# Shaping a minibinder against an archaeal NTPase

The starting design is a helical minibinder of 63 residues that rests its third and fourth helices, and the loop between them, against an NTPase from Euryarchaeota. All structures and binding effects described here are inferred by computation, and none has been measured.

Target sequence: MIIVITGEKHVGKTTVLKKIIENLGKDIFGVISESFNDGFWVEDLNTKEKRVLASKNKIGFKLRGYYFDPEVIKFVKKALERKGEILVYDEIGYLEMNGFIDVFKYLKKNSIVIVRKDILKDVLKKMDEYKVFTVTKKNRNVIANKILELCNNIF

Starting binder sequence: SKEEKELKALKKYFEKVFKDDEKSKKFDKLSEKEQKKFARLFMVKIKEGNTDEQISIFFRIML

On binder helix 3, L41, V44 and K45 gather around the target's F100, and also reach its G99, N98 and F61, respectively. Binder E48 lies against target K62 and L63 and hydrogen bonds to the backbone of target R64. From the binder's loop, N50 touches target F61 and K62 and hydrogen bonds to the latter's backbone.

On binder helix 4, Q54 forms a hydrogen bond with the backbone of target G60, and F58 sits among the target's F61, P70 and F100. The binder's tip meets a target helix, with I61 against that helix's P70, E71 and K74, and M62 against its I73 and K74.

Each mutant is made from the best design so far and compared with it.

## Helix 3 beside the target's strand

Is the E48Y mutant an improvement over the starting design? No, it is predicted to be a step backward. The binder's glutamate lies along target K62 and L63 and bonds to the backbone of R64, whereas the tyrosine mutant cannot be placed reliably on the target. A bulky ring may be hard to fit so near the target's backbone, though that is an inference. E48 stays.

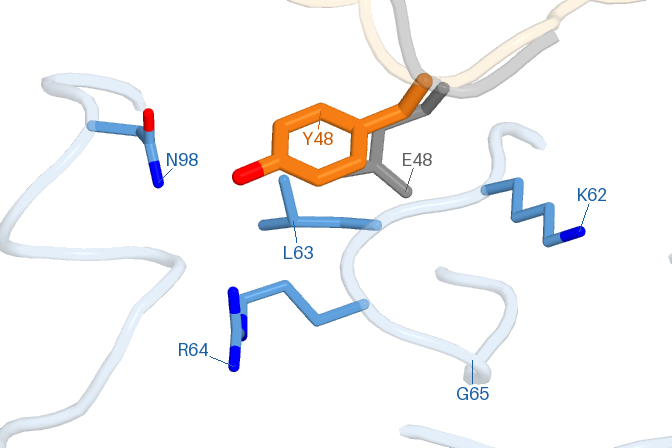
Binder edit E48Y, with the old side chain in gray, the new one in orange, and target K62, L63, R64, G65 and N98 in blue. Dashes in these pictures mark polar contacts in a single prediction; the discussion ignores those that don't recur across predictions.

If we swap in E48R, does the binder hold onto the target any differently? Yes, its predicted hold is far weaker. No trustworthy arrangement emerges to show what replaces the glutamate's contacts. Arginine is longer and reverses the charge near the target's K62 and R64, so crowding and repulsion are both plausible causes. The edit is dropped.

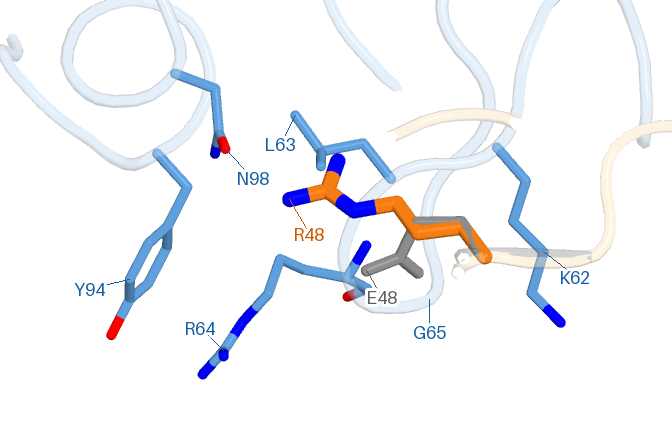
E48R laid onto the earlier design's pose, with target K62, L63, R64, G65, Y94 and N98.

## Helix 4 against the target's helix

Should I61V go into the affinity-maturation round? Yes, it is predicted to boost binding. Valine keeps the isoleucine's packing against target P70, E71 and K74, and the binder's backbone at this position now hydrogen bonds to K74. Valine is branched like isoleucine but one carbon smaller, which may let the helices settle together more comfortably. The I61V mutant becomes the best design so far.

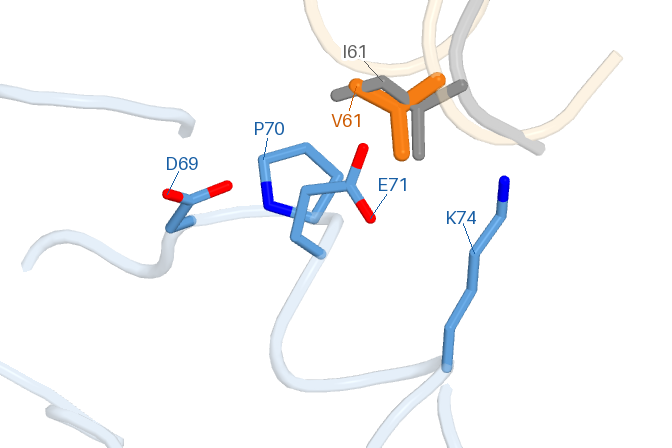
I61V beside target D69, P70, E71 and K74.

## Helix 3 along the target's loop and strand

In which direction does L41R push binding? Sharply downward, by prediction. The binder's leucine covers G99 and F100 in a target loop, and with arginine the binder's placement becomes uncertain. A glycine and an aromatic ring make a largely nonpolar surface, which probably offers too little to repay taking a long, charged side chain out of water. L41 stays.

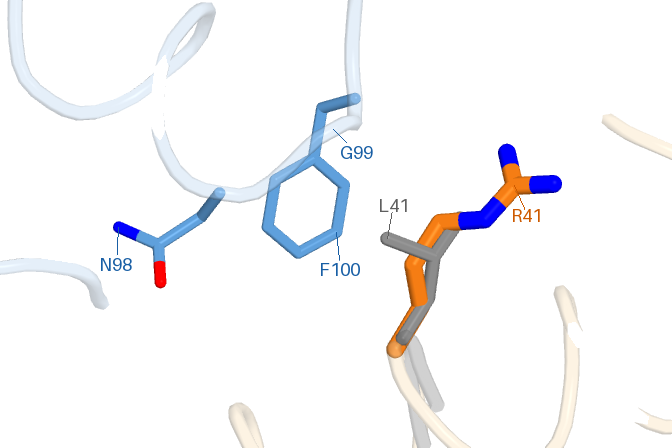
L41R with target N98, G99 and F100.

Is the effect of E48D on affinity positive, negative, or null? The computed effect is negative. Like the glutamate before it, the aspartate touches target L63 and hydrogen bonds to the backbone of R64, so the contacts do not explain the loss. Keeping a charge and a hydrogen bond does not guarantee an equally good design, and the edit is set aside.

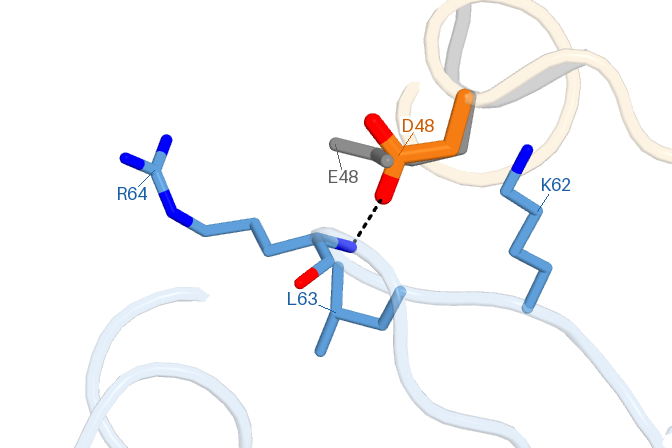
E48D with target K62, L63 and R64.

Does the L41S mutant improve on the best design so far? No, it is a large step backward in predicted binding. Serine still touches target F100 but gives up the leucine's contact with G99. A side chain this small and polar probably covers too little of the loop's nonpolar surface. Leucine is retained.

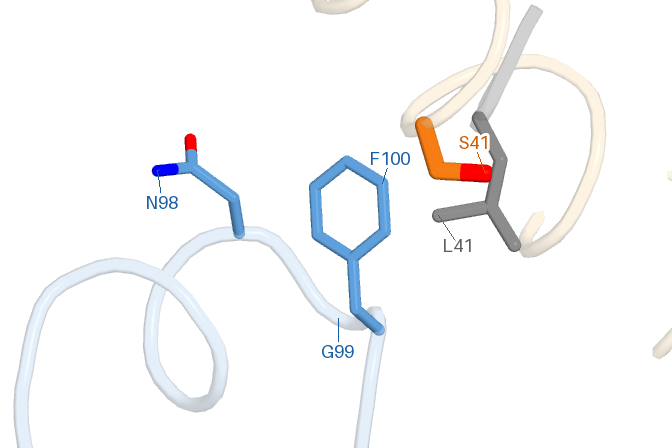
L41S beside target N98, G99 and F100.

## The nonpolar faces of helices 3 and 4

Does swapping in M62L change the binder's hold on the target? Yes, the modelled hold weakens greatly. The methionine near the end of binder helix 4 rests against target I73, while the leucine mutant has no dependable docked structure. Both side chains are hydrophobic, so shape is the likelier issue: a flexible, unbranched methionine may reach where a forked leucine cannot. M62 stays.

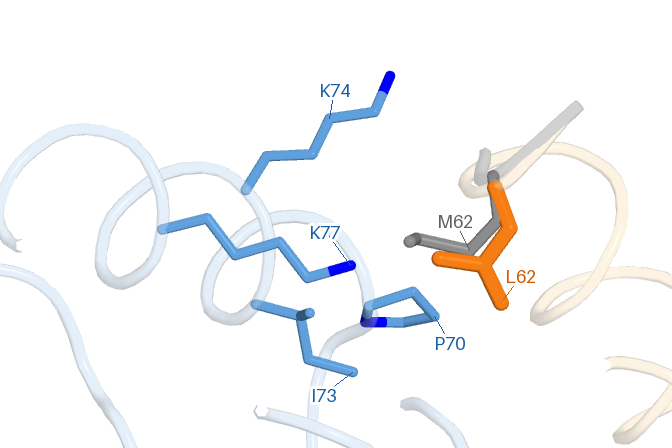
M62L laid onto the earlier design's pose, with target P70, I73, K74 and K77.

Does V44E belong in the affinity-maturation round? No, it is expected to undermine binding severely. The valine on binder helix 3 nestles against target N98 and F100, and with glutamate it is unclear how the binder sits. The likely cost is burying a negative charge next to an aromatic ring. The edit is not kept.

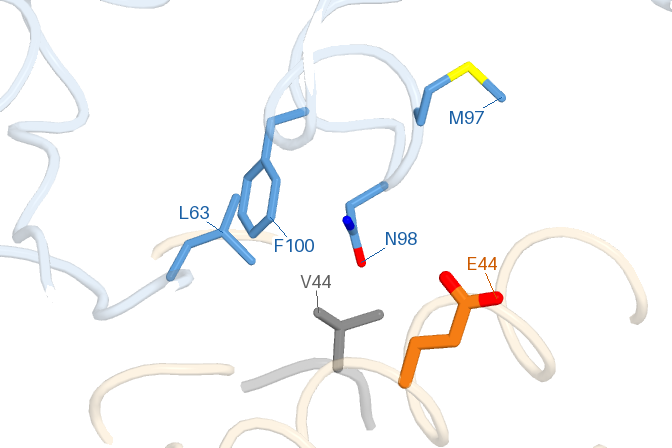
V44E among target L63, M97, N98 and F100.

Which way does L41I move binding? The prediction moves a long way down. Leucine lies over target G99 and F100, but the isoleucine mutant yields no structure firm enough for comparing contacts. The two side chains match in size and differ in where they branch, which suggests that hydrophobicity alone is not enough here. The design keeps L41.

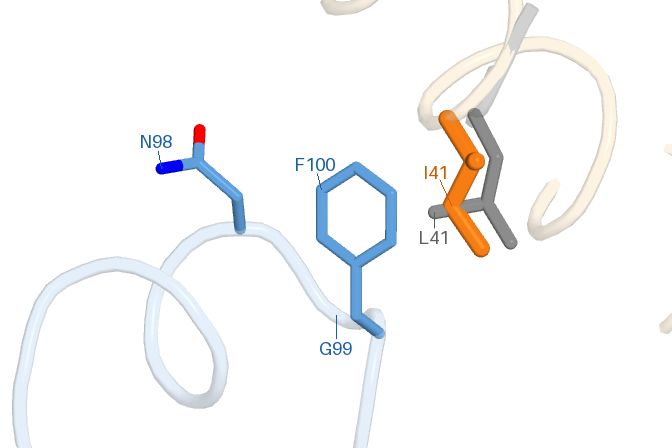
L41I with target N98, G99 and F100.

## Around the target's G60, F61 and P70

Is the effect of Q54Y on affinity positive, negative, or null? It is predicted to be strongly negative. In the best design so far, this glutamine on binder helix 4 only grazes target G60 and Y67. Tyrosine leaves the binding arrangement in doubt, perhaps because its rigid ring does not fit. A light contact need not mean that there is room to fill. Q54 stays.

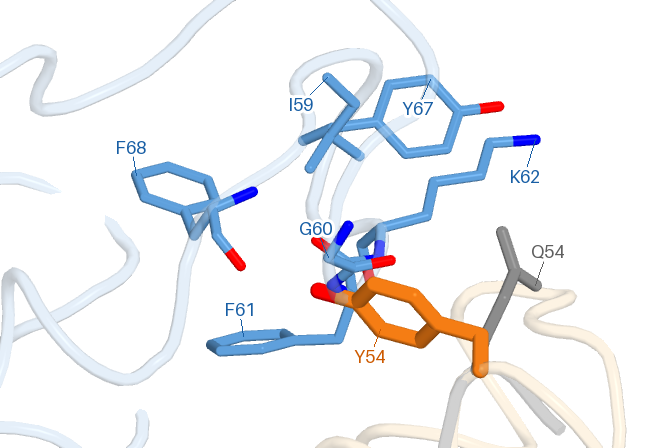
Q54Y laid onto the earlier design's pose, with target I59, G60, F61, K62, Y67 and F68.

Is the I57Y mutant an improvement over the best design so far? Yes, it is a large improvement in predicted binding. The isoleucine, also on binder helix 4, only brushes target P70. Tyrosine lies against target G60, D69 and P70 and hydrogen bonds to D69. The gain plausibly comes from its dual character, since a flat ring suits proline and glycine surfaces and a hydroxyl suits an aspartate. I57Y is carried forward with I61V.

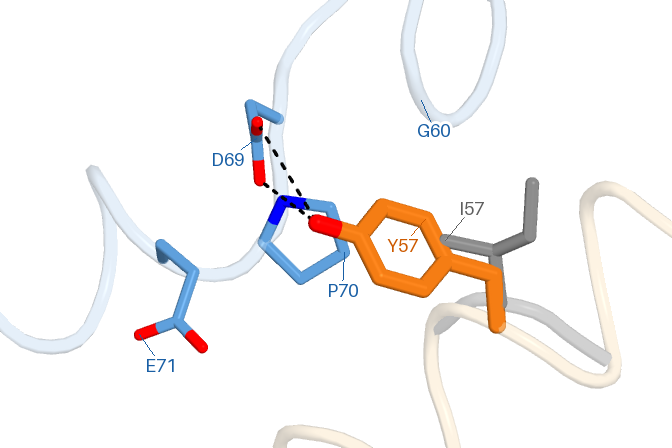
I57Y with target G60, D69, P70 and E71.

If we swap in K45M, does the binder hold on any differently? Yes, it is modelled to hold on better. On binder helix 3, methionine meets the same target residues as lysine, F61 and F100. It offers a similarly flexible chain without the charge, which probably suits these aromatic rings better.

Elsewhere, binder Q54 gains packing against target G60, while binder V44 loses its packing on target N98 and binder Y57 its packing on target D69. The benefit may therefore not be wholly local. K45M joins I57Y and I61V in the best design so far.

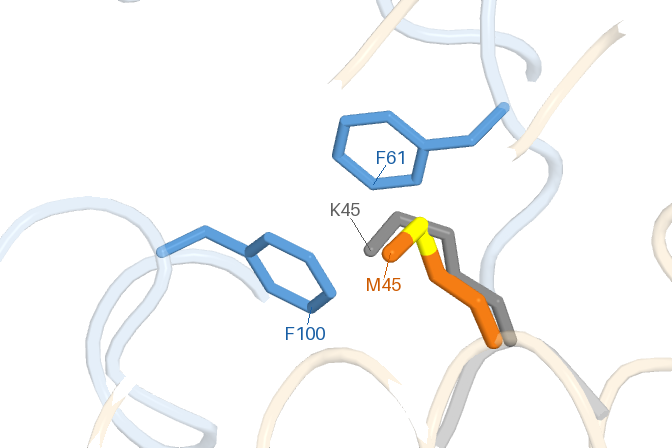
K45M beside target F61 and F100.

## Binder positions near the target's strand and F100 loop

Should E48I go into the affinity-maturation round? No, it is predicted to weaken binding. The glutamate touches target L63 and bonds to the backbone of R64, while its own backbone bonds to target K62. Isoleucine rests against K62 and L63 without those hydrogen bonds, although binder Y57 regains its packing on target D69. A bulky, branched nonpolar group may sit poorly beside the target's polar backbone. E48 stays.

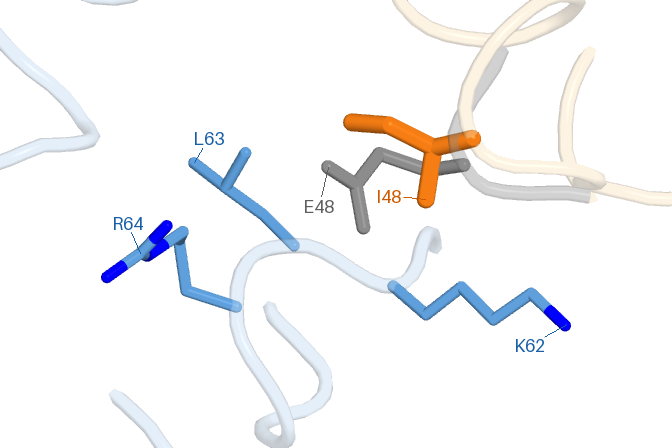
E48I with target K62, L63 and R64.

In which direction does V44T push binding? Nowhere much, as predicted binding stays about level. Threonine touches target F100 just as valine does. It has nearly the same shape, with a hydroxyl in place of a methyl, so this position seems to accept modest polarity in a compact, uncharged side chain. With no gain to keep, V44 remains.

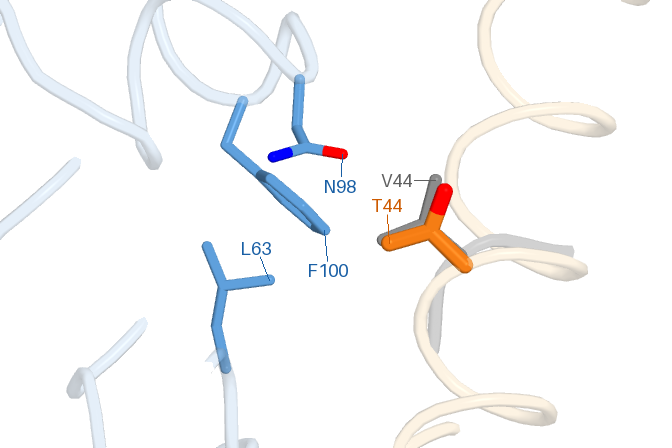
V44T with target L63, N98 and F100.

Does Q54N have a positive, negative, or null effect on affinity? The computed effect is roughly null. The shorter asparagine still lies against target G60 but lacks the glutamine's hydrogen bond to its backbone, and binder V44 regains contact with target N98. Either that bond contributes little or the shift elsewhere offsets its loss. Q54 is retained.

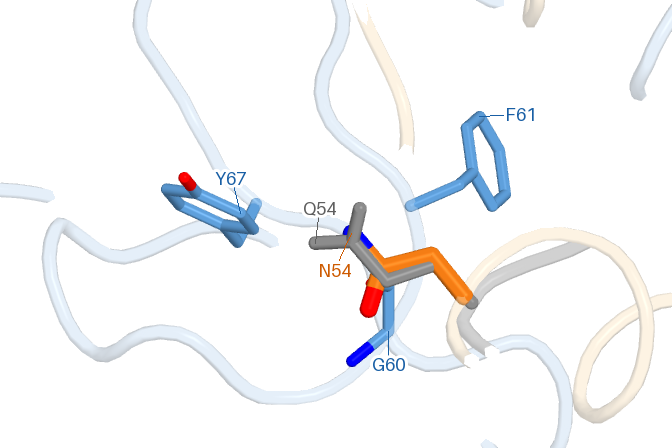
Q54N beside target G60, F61 and Y67.

Is the L41T mutant an improvement over the best design so far? No, it is predicted to be about on par. Threonine preserves the leucine's contacts with target G99 and F100, and binder V44 again picks up target N98.

The contacts do not fully explain why threonine is tolerated when serine and isoleucine fare so poorly. Its intermediate size may suit the site. However, those earlier mutants lack I57Y and K45M, and the improved interface may simply be more forgiving. L41 stays.

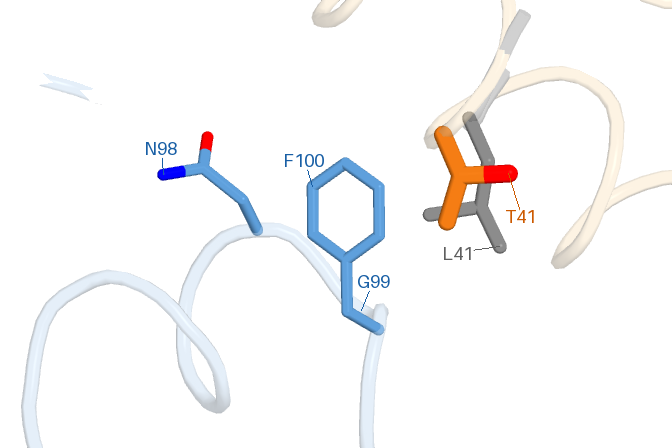
L41T with target N98, G99 and F100.

With E48A swapped in, does the binder hold onto the target any differently? Not really, as the predicted hold is much the same. Alanine only skims target K62, giving up the glutamate's packing on L63 and the hydrogen bonds with K62 and R64. Binder V44 regains contact with target N98. The glutamate's contacts thus appear dispensable in this design, which suggests that the other replacements suffer more from what they introduce than from what they remove. The edit is not carried forward.

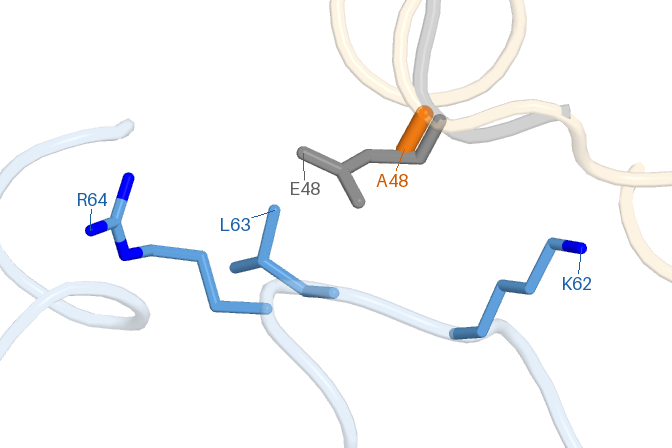
E48A with target K62, L63 and R64.

## The whole interface

The best design overall carries K45M, I57Y and I61V. It is predicted to bind far better than the starting design, and its interface is modelled with confidence.

Final binder sequence: SKEEKELKALKKYFEKVFKDDEKSKKFDKLSEKEQKKFARLFMVMIKEGNTDEQISYFFRVML

In this complex, binder K37 also forms a salt bridge with target D102. Binder V61 keeps its packing on the target helix, though its backbone hydrogen bond to target K74 no longer appears.

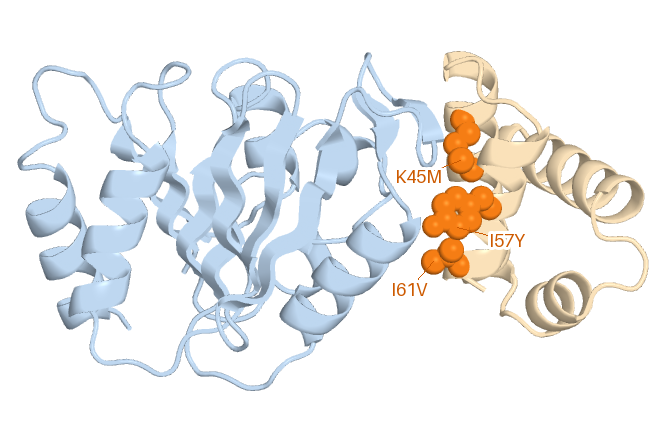
The whole final complex, with the target in pale blue, the binder in pale orange, and the side chains that differ from the start as orange spheres.

## What this target wants from a binder

The predictions favor well-fitted, uncharged side chains over the target's F61, P70 and F100. Binder L41, V44, M45 and F58 cover this patch, with methionine preferred to lysine at 45. Threonine is tolerated at either 41 or 44 in the final design. Along the target helix, the predictions favor valine at binder position 61, methionine at 62 and, for the largest gain, tyrosine at 57, where it can lie on target P70 and bond to D69.

The polar contacts that were varied allow some latitude: glutamate or alanine serves at binder position 48, and glutamine or asparagine at 54. Binder K37, N50 and F58 are never edited, so their importance is inferred from their contacts alone.

The predictions argue against arginine at binder position 41, glutamate at 44 and tyrosine at 54, and against tyrosine, arginine, aspartate or isoleucine at 48. Serine or isoleucine at 41 and leucine at 62 are also very costly where tried, so even a conservative swap needs checking against the shape of this surface.